# A nanobody on the helical face of a DUF1330 protein

The nanobody covers a helical, largely nonpolar patch of a DUF1330 domain-containing protein from Alphaproteobacteria. All structures here are computed, as is every judgment of whether an edit strengthens, weakens or preserves binding; nothing is measured.

Target: MVVHFIARLNNIDADAMQGYQQPTAASITAFNGRYLTNSNTITTLEGKPDCQRVVLLEFPDKKQAMDWYKSRLYAPLLAQRIGATDSHFILVE

Starting binder: EVQLVESGGGVVQPGGSLRLSCVASRIDVSNVIMAWYRQTPGNQRDWLATILWGGFTAYADSVKGRFTVSRDNAKNTVYLQMNSLRPEDTALYYCRDSQENYWGQGTLVTVSS

Structure prediction before any mutation:
């Protein structure tokens, strides 16, 4: 059963995020994941605006999703993102 | 409710060392992302170091080589070893659970000659 990560990113330090996108995309593919959305064009229809960028990822199952998120391949990129952004990152089954 | 309690701050001379502790309750520090930040008055909190579940660590350039984050799972505690301290390291230091977005109260480090 496919699963999804939803990331909402705020306070993005563009300089600190240099070099994040390409190797992160490669790491997602290595674990059979794919981007559904990666957008900084957000229209708020209800409620208060709450993020600058939304990322949706899809993985074939929870094991592969969590294996990616906890992988040594993603680890330095995960740490970069935490240092460079205020992010909210959840897995939806 | 998660609680994080920082300790170990104090006054130290330039070039000195301190070890900060962050004792966690109601979370298992081995299963979450823990991080250290610092803040000076009127400024945003600056990220310093992160430790992941597998023991991977990362550091801001400003502290790389001088600071070391570590974890003692038996004590449910995260440490920040700070060496070669400089006056610009003077700040209120916080630990954070990045998964649940909990912060501690902070511990003050003053580096002065």
């Amino acid at each position: 059963m496919v699963v999804h990560f939803i990331a909402r990113l705020n306070n993005i330090d563009a300089d600190a995020m240099q070099g994040y996108q390409q190797p992160t995309a490669a790491s997602i593919t290595a674990f059979n994941g794919r981007y559904l959305t990666n957008s900084n064009t957000i229209t708020t229809l209800e409620g208060k605006p709450d993020c600058q960028r939304v990322v949706l990822l899809e993985f074939p199952d929870k094991k592969q999703a969590m294996d990616w998120y906890k992988s040594r391949l993603y680890a330095p990129l995960l740490a970069q993102r935490i240092g460079a952004t205020d992010s909210h990152f959840i897995l939806v089954e | 409710e998660v609680q994080l309690v920082e300790s170990g701050g104090g006054v130290v001379q330039p070039g000195g060392s301190l070890r900060l502790s962050c004792v966690a309750s109601r979370i298992d520090v081995s299963n979450v992302i823990m991080a250290w930040y610092r803040q000076t008055p009127g400024n945003q909190r600056d990220w310093l170091a992160t430790i992941l579940w597998g023991g991977f660590t990362a550091y801001a350039d400003s502290v790389k080589g001088r600071f070391t984050v570590s974890r003692d799972n038996a004590k449910n505690t995260v440490y920040l070893q700070m060496n070669s301290l400089r006056p610009e390291d003077t700040a209120l230091y916080y630990c954070r659970d990045s998964q649940e977005n909990y912060w501690g109260q902070g511990t003050l480090v003053t580096v002065s000659s």

Numbering runs sequentially along each chain, without an antibody scheme. In the binder's CDR2 loop, Leu52 rests on target Ala75 and Leu78, Trp53 on Tyr69, Lys70 and Leu78, and Phe56 on Ala75 and Pro76. Ile33 in CDR1 meets target Leu78 and Ile82, and framework Trp47 covers target Gly83.

Every edit is to the binder. Each variant is built on and compared with the template, the best design so far.

## CDR2 over Ala75 and Pro76

What does Phe56 to Tyr do to the interaction? It tightens it, by prediction. The ring keeps target Ala75 and Pro76 and now also reaches Ala79, so slightly wider coverage probably explains the gain. Tyr56 joins the template.

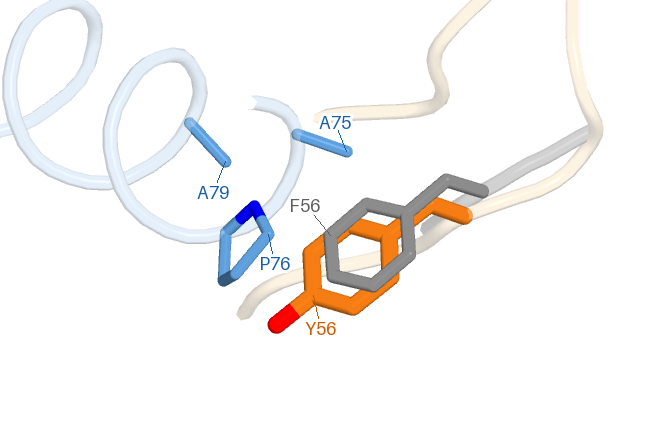
Phe56 to Tyr beside target Ala75, Pro76 and Ala79, with the old side chain gray, the new one orange and target residues blue. Only one of the repeated predictions is pictured each time, with dashes for its possible hydrogen bonds; some don't hold up in repeat predictions, and the text doesn't count them.

Should Tyr56 to Glu bind better or worse? Worse; predicted binding drops. The ring's packing on target Ala75, Pro76 and Ala79 gives way to an uncertain pose. A carboxylate is probably a poor cover for these nonpolar residues, and Tyr56 stays.

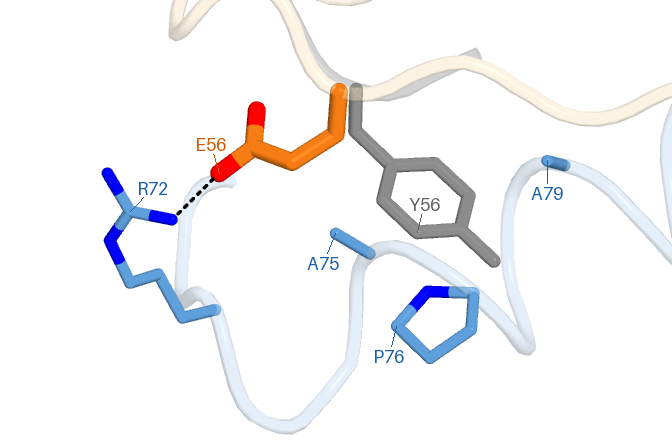
Tyr56 to Glu, with target Arg72, Ala75, Pro76 and Ala79.

Does Leu52 to Ile with Tyr56 to Gln outperform the template? No, it is predicted to fall far short. Both original residues lie against target Ala75, and without them the binder cannot be placed reliably. Either the altered branching or the lost ring could be responsible.

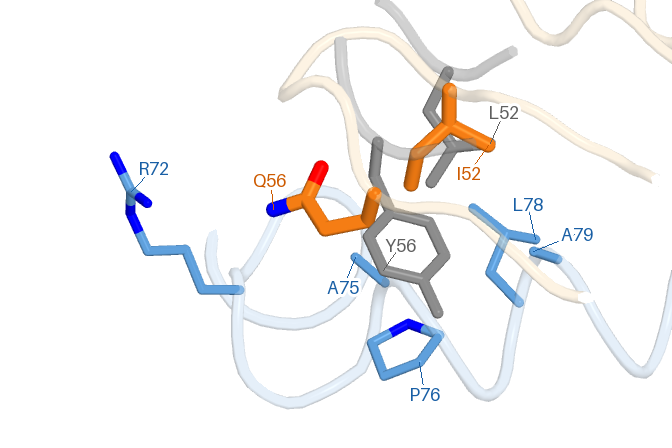
Leu52 to Ile and Tyr56 to Gln, with target Ala75, Pro76, Leu78 and Ala79.

## CDR3 and the flanks of the patch

Do Trp53 to Phe, Ser98 to His and Asn101 to Gly together make binding tighter, looser or the same? Tighter, as modelled. Phe53 keeps target Tyr69 and Lys70 and touches Leu78, which Trp53 misses in the template. In CDR3, His98 packs on target Ile82 where serine had no steady contact, while position 101 makes none before or after. All three edits carry forward, with their individual contributions unresolved.

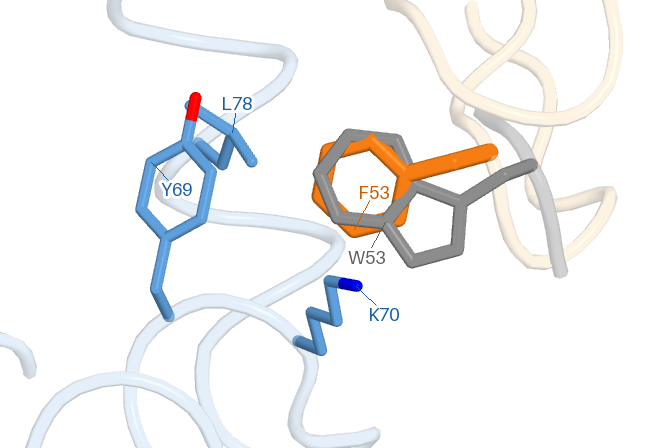
Trp53 to Phe, with target Tyr69, Lys70 and Leu78.

How much affinity does Tyr56 to Arg with Arg96 to Ser retain? Far less than the template, by prediction. The edits remove the ring over target Ala75, Pro76 and Ala79 and an arginine that grazes target Asp86, and no dependable pose emerges. The ring seems the larger loss, though the pairing leaves that open.

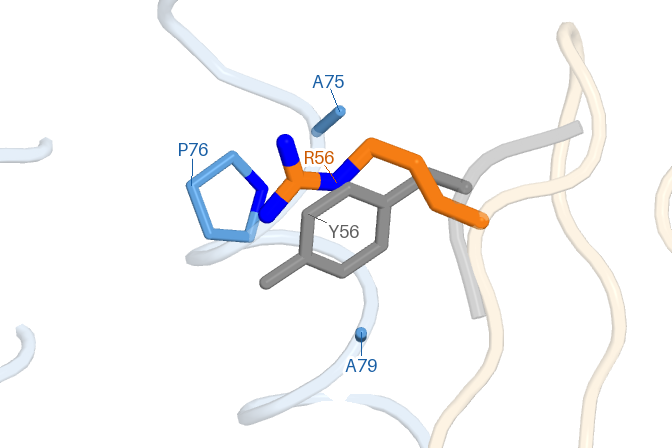
Tyr56 to Arg, with target Ala75, Pro76 and Ala79.

What do Asn31 to Glu and Ala58 to Ser do to the interaction? Nothing notable; it is expected to hold. Position 31 has no steady contact either way, and Ser58 brushes target Ala79 just as alanine does. These peripheral sites seem to tolerate added polarity, but neither edit is kept.

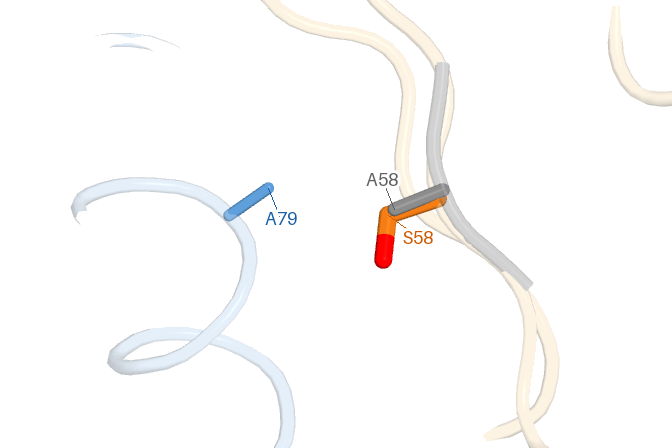
Ala58 to Ser, with target Ala79.

## The aromatic positions of CDR2

Would Phe53 to Glu with Tyr56 to Trp bind better or worse? Far worse, in the prediction. Glu53 gives up target Tyr69, Lys70 and Leu78, while Trp56 lies on Arg72 and Ala75, leaving Pro76 and Ala79. The whole pose shifts: binder Ile33 loses target Leu78, and binder Asp46 approaches the like-charged target Asp13. Binder Trp47 finds target Gln80 and binder Thr50 hydrogen-bonds to the target's Ala79 backbone, apparently without making up the loss.

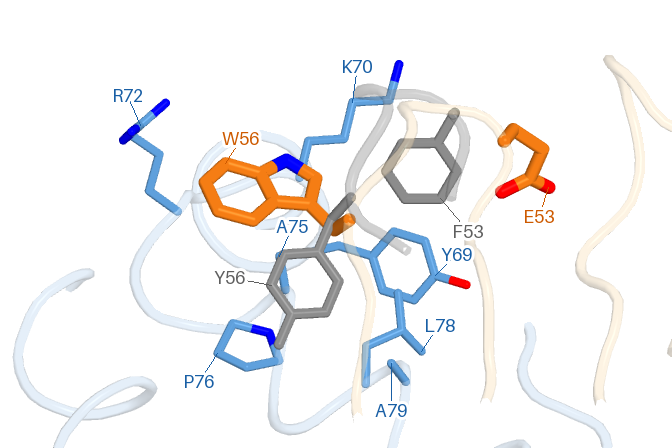
Phe53 to Glu and Tyr56 to Trp, with target Tyr69, Lys70, Arg72, Ala75 and Leu78.

Does Phe53 back to Trp outperform the template? No, their computed binding is alike. Both rings pack on target Tyr69, Lys70 and Leu78, so either aromatic appears to serve. This suggests the earlier three-edit gain owes more to the CDR3 changes. Phe53 stays.

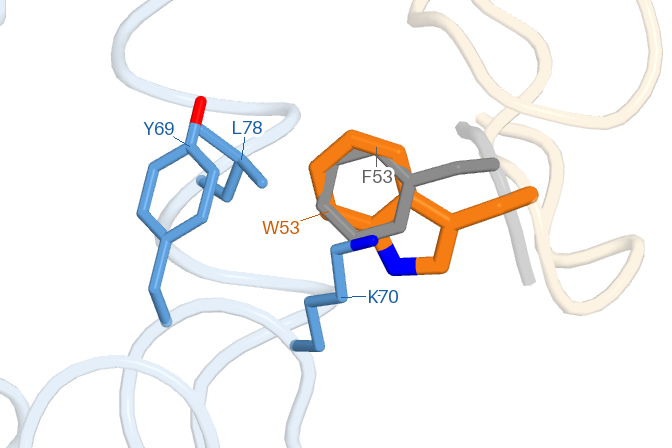
Phe53 to Trp, with target Tyr69, Lys70 and Leu78.

Is Tyr56 to Gly tighter, looser or the same? Much looser, as computed. Glycine offers no side chain to target Ala75, Pro76 and Ala79, and the binder's placement becomes uncertain. Extra loop flexibility may add to the cost.

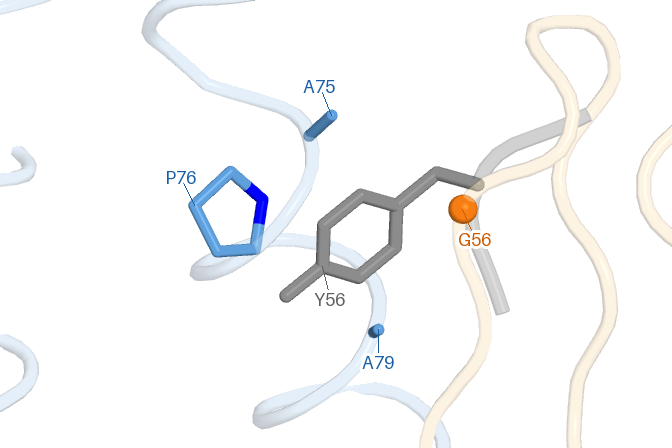
Tyr56 to Gly, with target Ala75, Pro76 and Ala79.

Does Tyr56 to Leu hold more or less affinity than the template? Far less is predicted. Leucine keeps target Ala75 but loses Pro76 and Ala79. Being hydrophobic is apparently insufficient here: a flat ring spans the surface and can stack against proline.

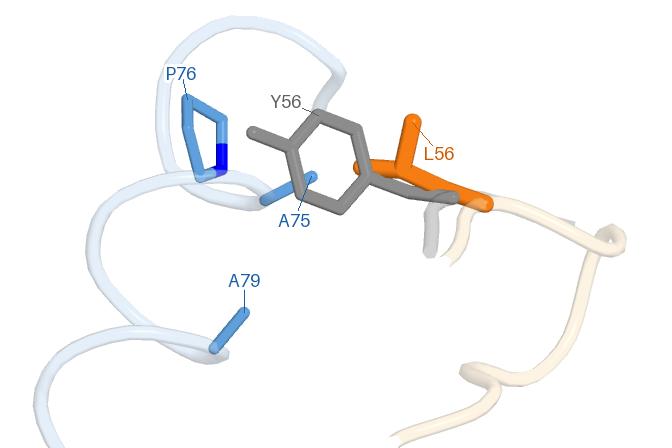
Tyr56 to Leu, with target Ala75, Pro76 and Ala79.

## CDR1 and CDR2 around Leu78 and Ala79

What does Ile33 to Lys do to the interaction? It loosens it greatly in the model. Isoleucine sits against target Leu78 and Ile82, whereas lysine yields no reliable pose. Burying a charge against those hydrocarbon side chains is probably costly, and Ile33 remains.

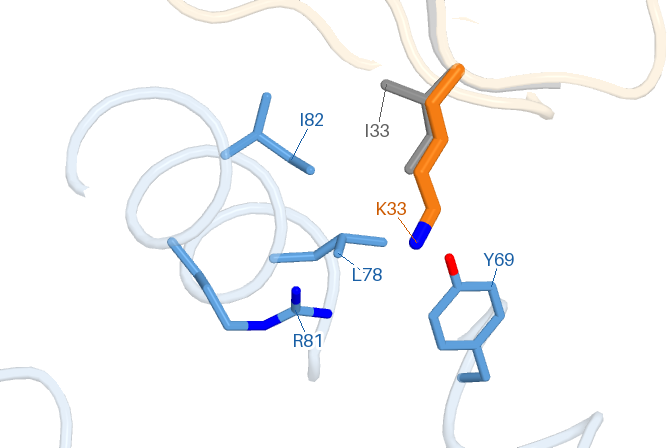
Ile33 to Lys, laid onto the template's pose, with target Tyr69, Leu78, Arg81 and Ile82.

Should Gly54 to Thr with Glu100 to Tyr bind better or worse? Better; predicted binding improves. Thr54 lightly touches target Lys70 and Ala75, where glycine had no steady contact, and position 100 has none with either residue. So small a change in contacts does not clearly explain the gain or assign it to one edit. Both enter the template.

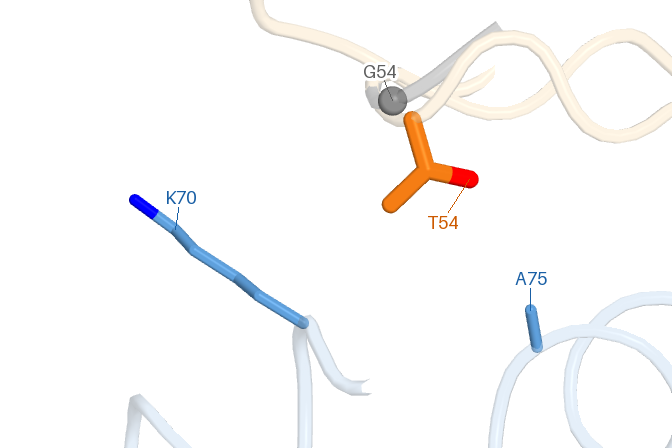
Gly54 to Thr, with target Lys70 and Ala75.

Does Leu52 to Phe outperform the template? No, it is expected to do far worse. Leucine by now nestles among target Ala75, Leu78 and Ala79, and phenylalanine leaves the pose unresolved. The rigid, larger ring probably does not fit that space.

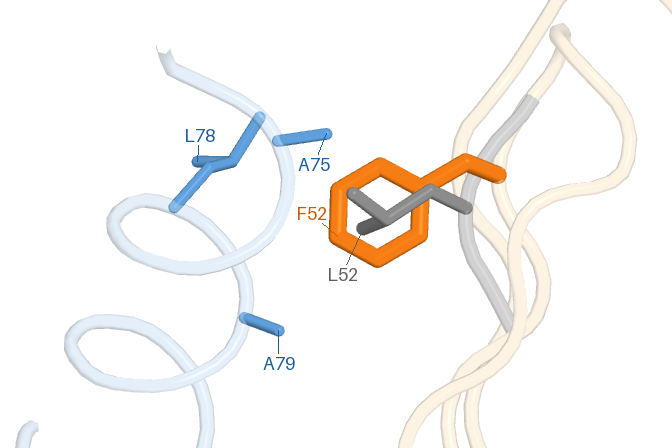
Leu52 to Phe, with target Ala75, Leu78 and Ala79.

Is Leu52 to Ile alone tighter, looser or the same? Looser, by prediction. Isoleucine keeps target Ala75 and Leu78 but misses Ala79. It matches leucine in size and branches nearer the backbone, so shape appears to matter here. Leu52 stays.

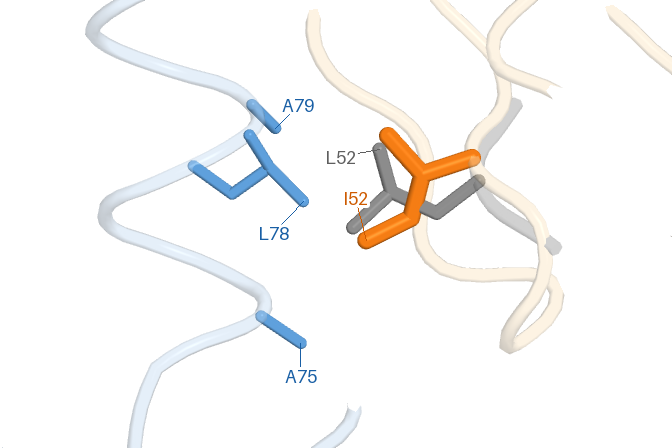
Leu52 to Ile, with target Ala75, Leu78 and Ala79.

How much affinity does Leu52 to Ile with Thr54 to Asp retain? Less than the template, as modelled. Ile52 again misses target Ala79, while Asp54 trades light contact with Lys70 and Ala75 for a salt bridge to target Arg72. The charge pair does not rescue the isoleucine variant, perhaps because water competes for it.

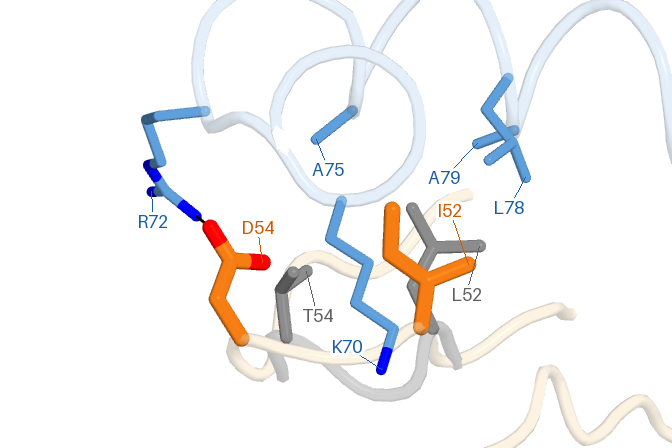
Leu52 to Ile and Thr54 to Asp, with target Lys70, Arg72, Ala75, Leu78 and Ala79.

What do Ile33 to Val, Phe53 to Ser and Tyr56 to Trp do to the interaction? They are predicted to loosen it sharply, and no trustworthy pose remains. Two side chains that meet target Leu78 shrink, while the ring over Pro76 grows. Any of the three could contribute, and none is kept.

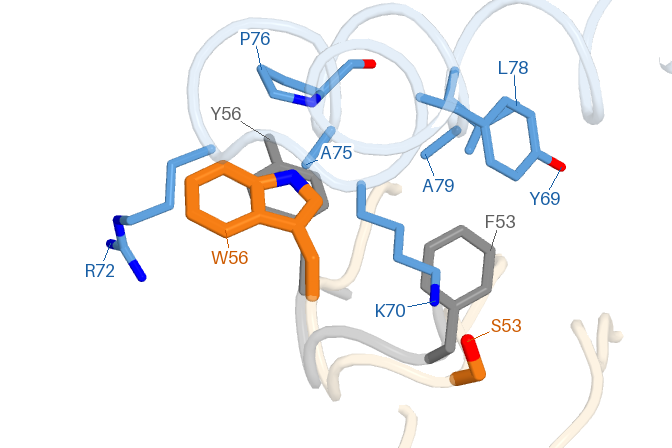
Phe53 to Ser and Tyr56 to Trp, with target Tyr69, Lys70, Ala75, Pro76 and Leu78.

Would Thr50 to Val bind better or worse? Better, according to the prediction. Threonine only skims target Ile82, whereas valine packs on both Ala79 and Ile82. Swapping a hydroxyl for a methyl preserves the shape and likely suits these nonpolar neighbors. Val50 is kept.

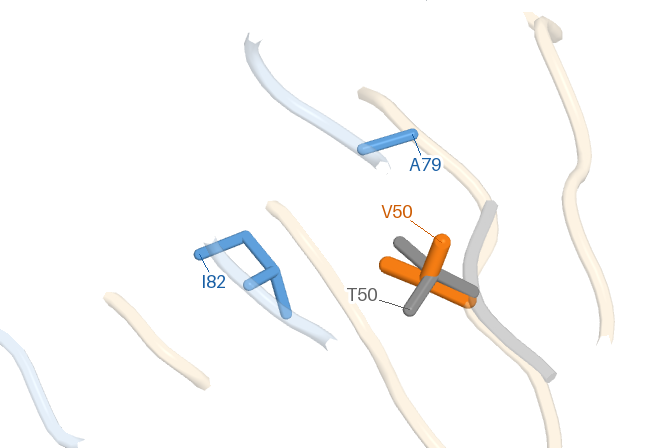
Thr50 to Val, with target Ala79 and Ile82.

## The whole interface

The best design carries Val50, Phe53, Thr54, Tyr56, His98, Tyr100 and Gly101. It is predicted to bind far better than the starting nanobody, with a confidently modelled interface.

Final binder: EVQLVESGGGVVQPGGSLRLSCVASRIDVSNVIMAWYRQTPGNQRDWLAVILFTGYTAYADSVKGRFTVSRDNAKNTVYLQMNSLRPEDTALYYCRDHQYGYWGQGTLVTVSS

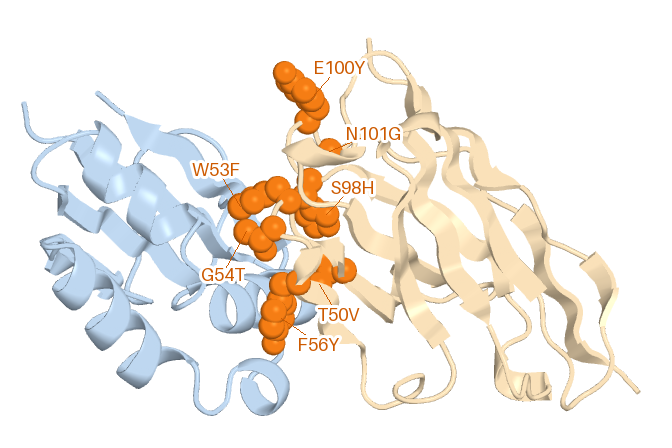
The final complex, with the target pale blue, the binder pale orange and side chains that differ from the start as orange spheres.

The predictions favor close-fitting nonpolar coverage of this helical face. Binder position 56 does best with tyrosine across target Ala75, Pro76 and Ala79, and position 53 takes phenylalanine or tryptophan against target Tyr69, Lys70 and Leu78. Position 52 prefers leucine to both isoleucine and phenylalanine. Binder Ile33 and Val50 supply branched hydrophobic side chains around target Ile82, joined by His98, while binder Trp47 covers target Gly83.

The predictions argue against putting a charge at 33 or 56, giving up the ring at 56, or relying on a salt bridge to offset poorer packing. Variants with a polar residue at 53 or tryptophan at 56 also fare badly, though those edits appear only in combination. Added polarity seems best left to peripheral positions such as 31 and 58.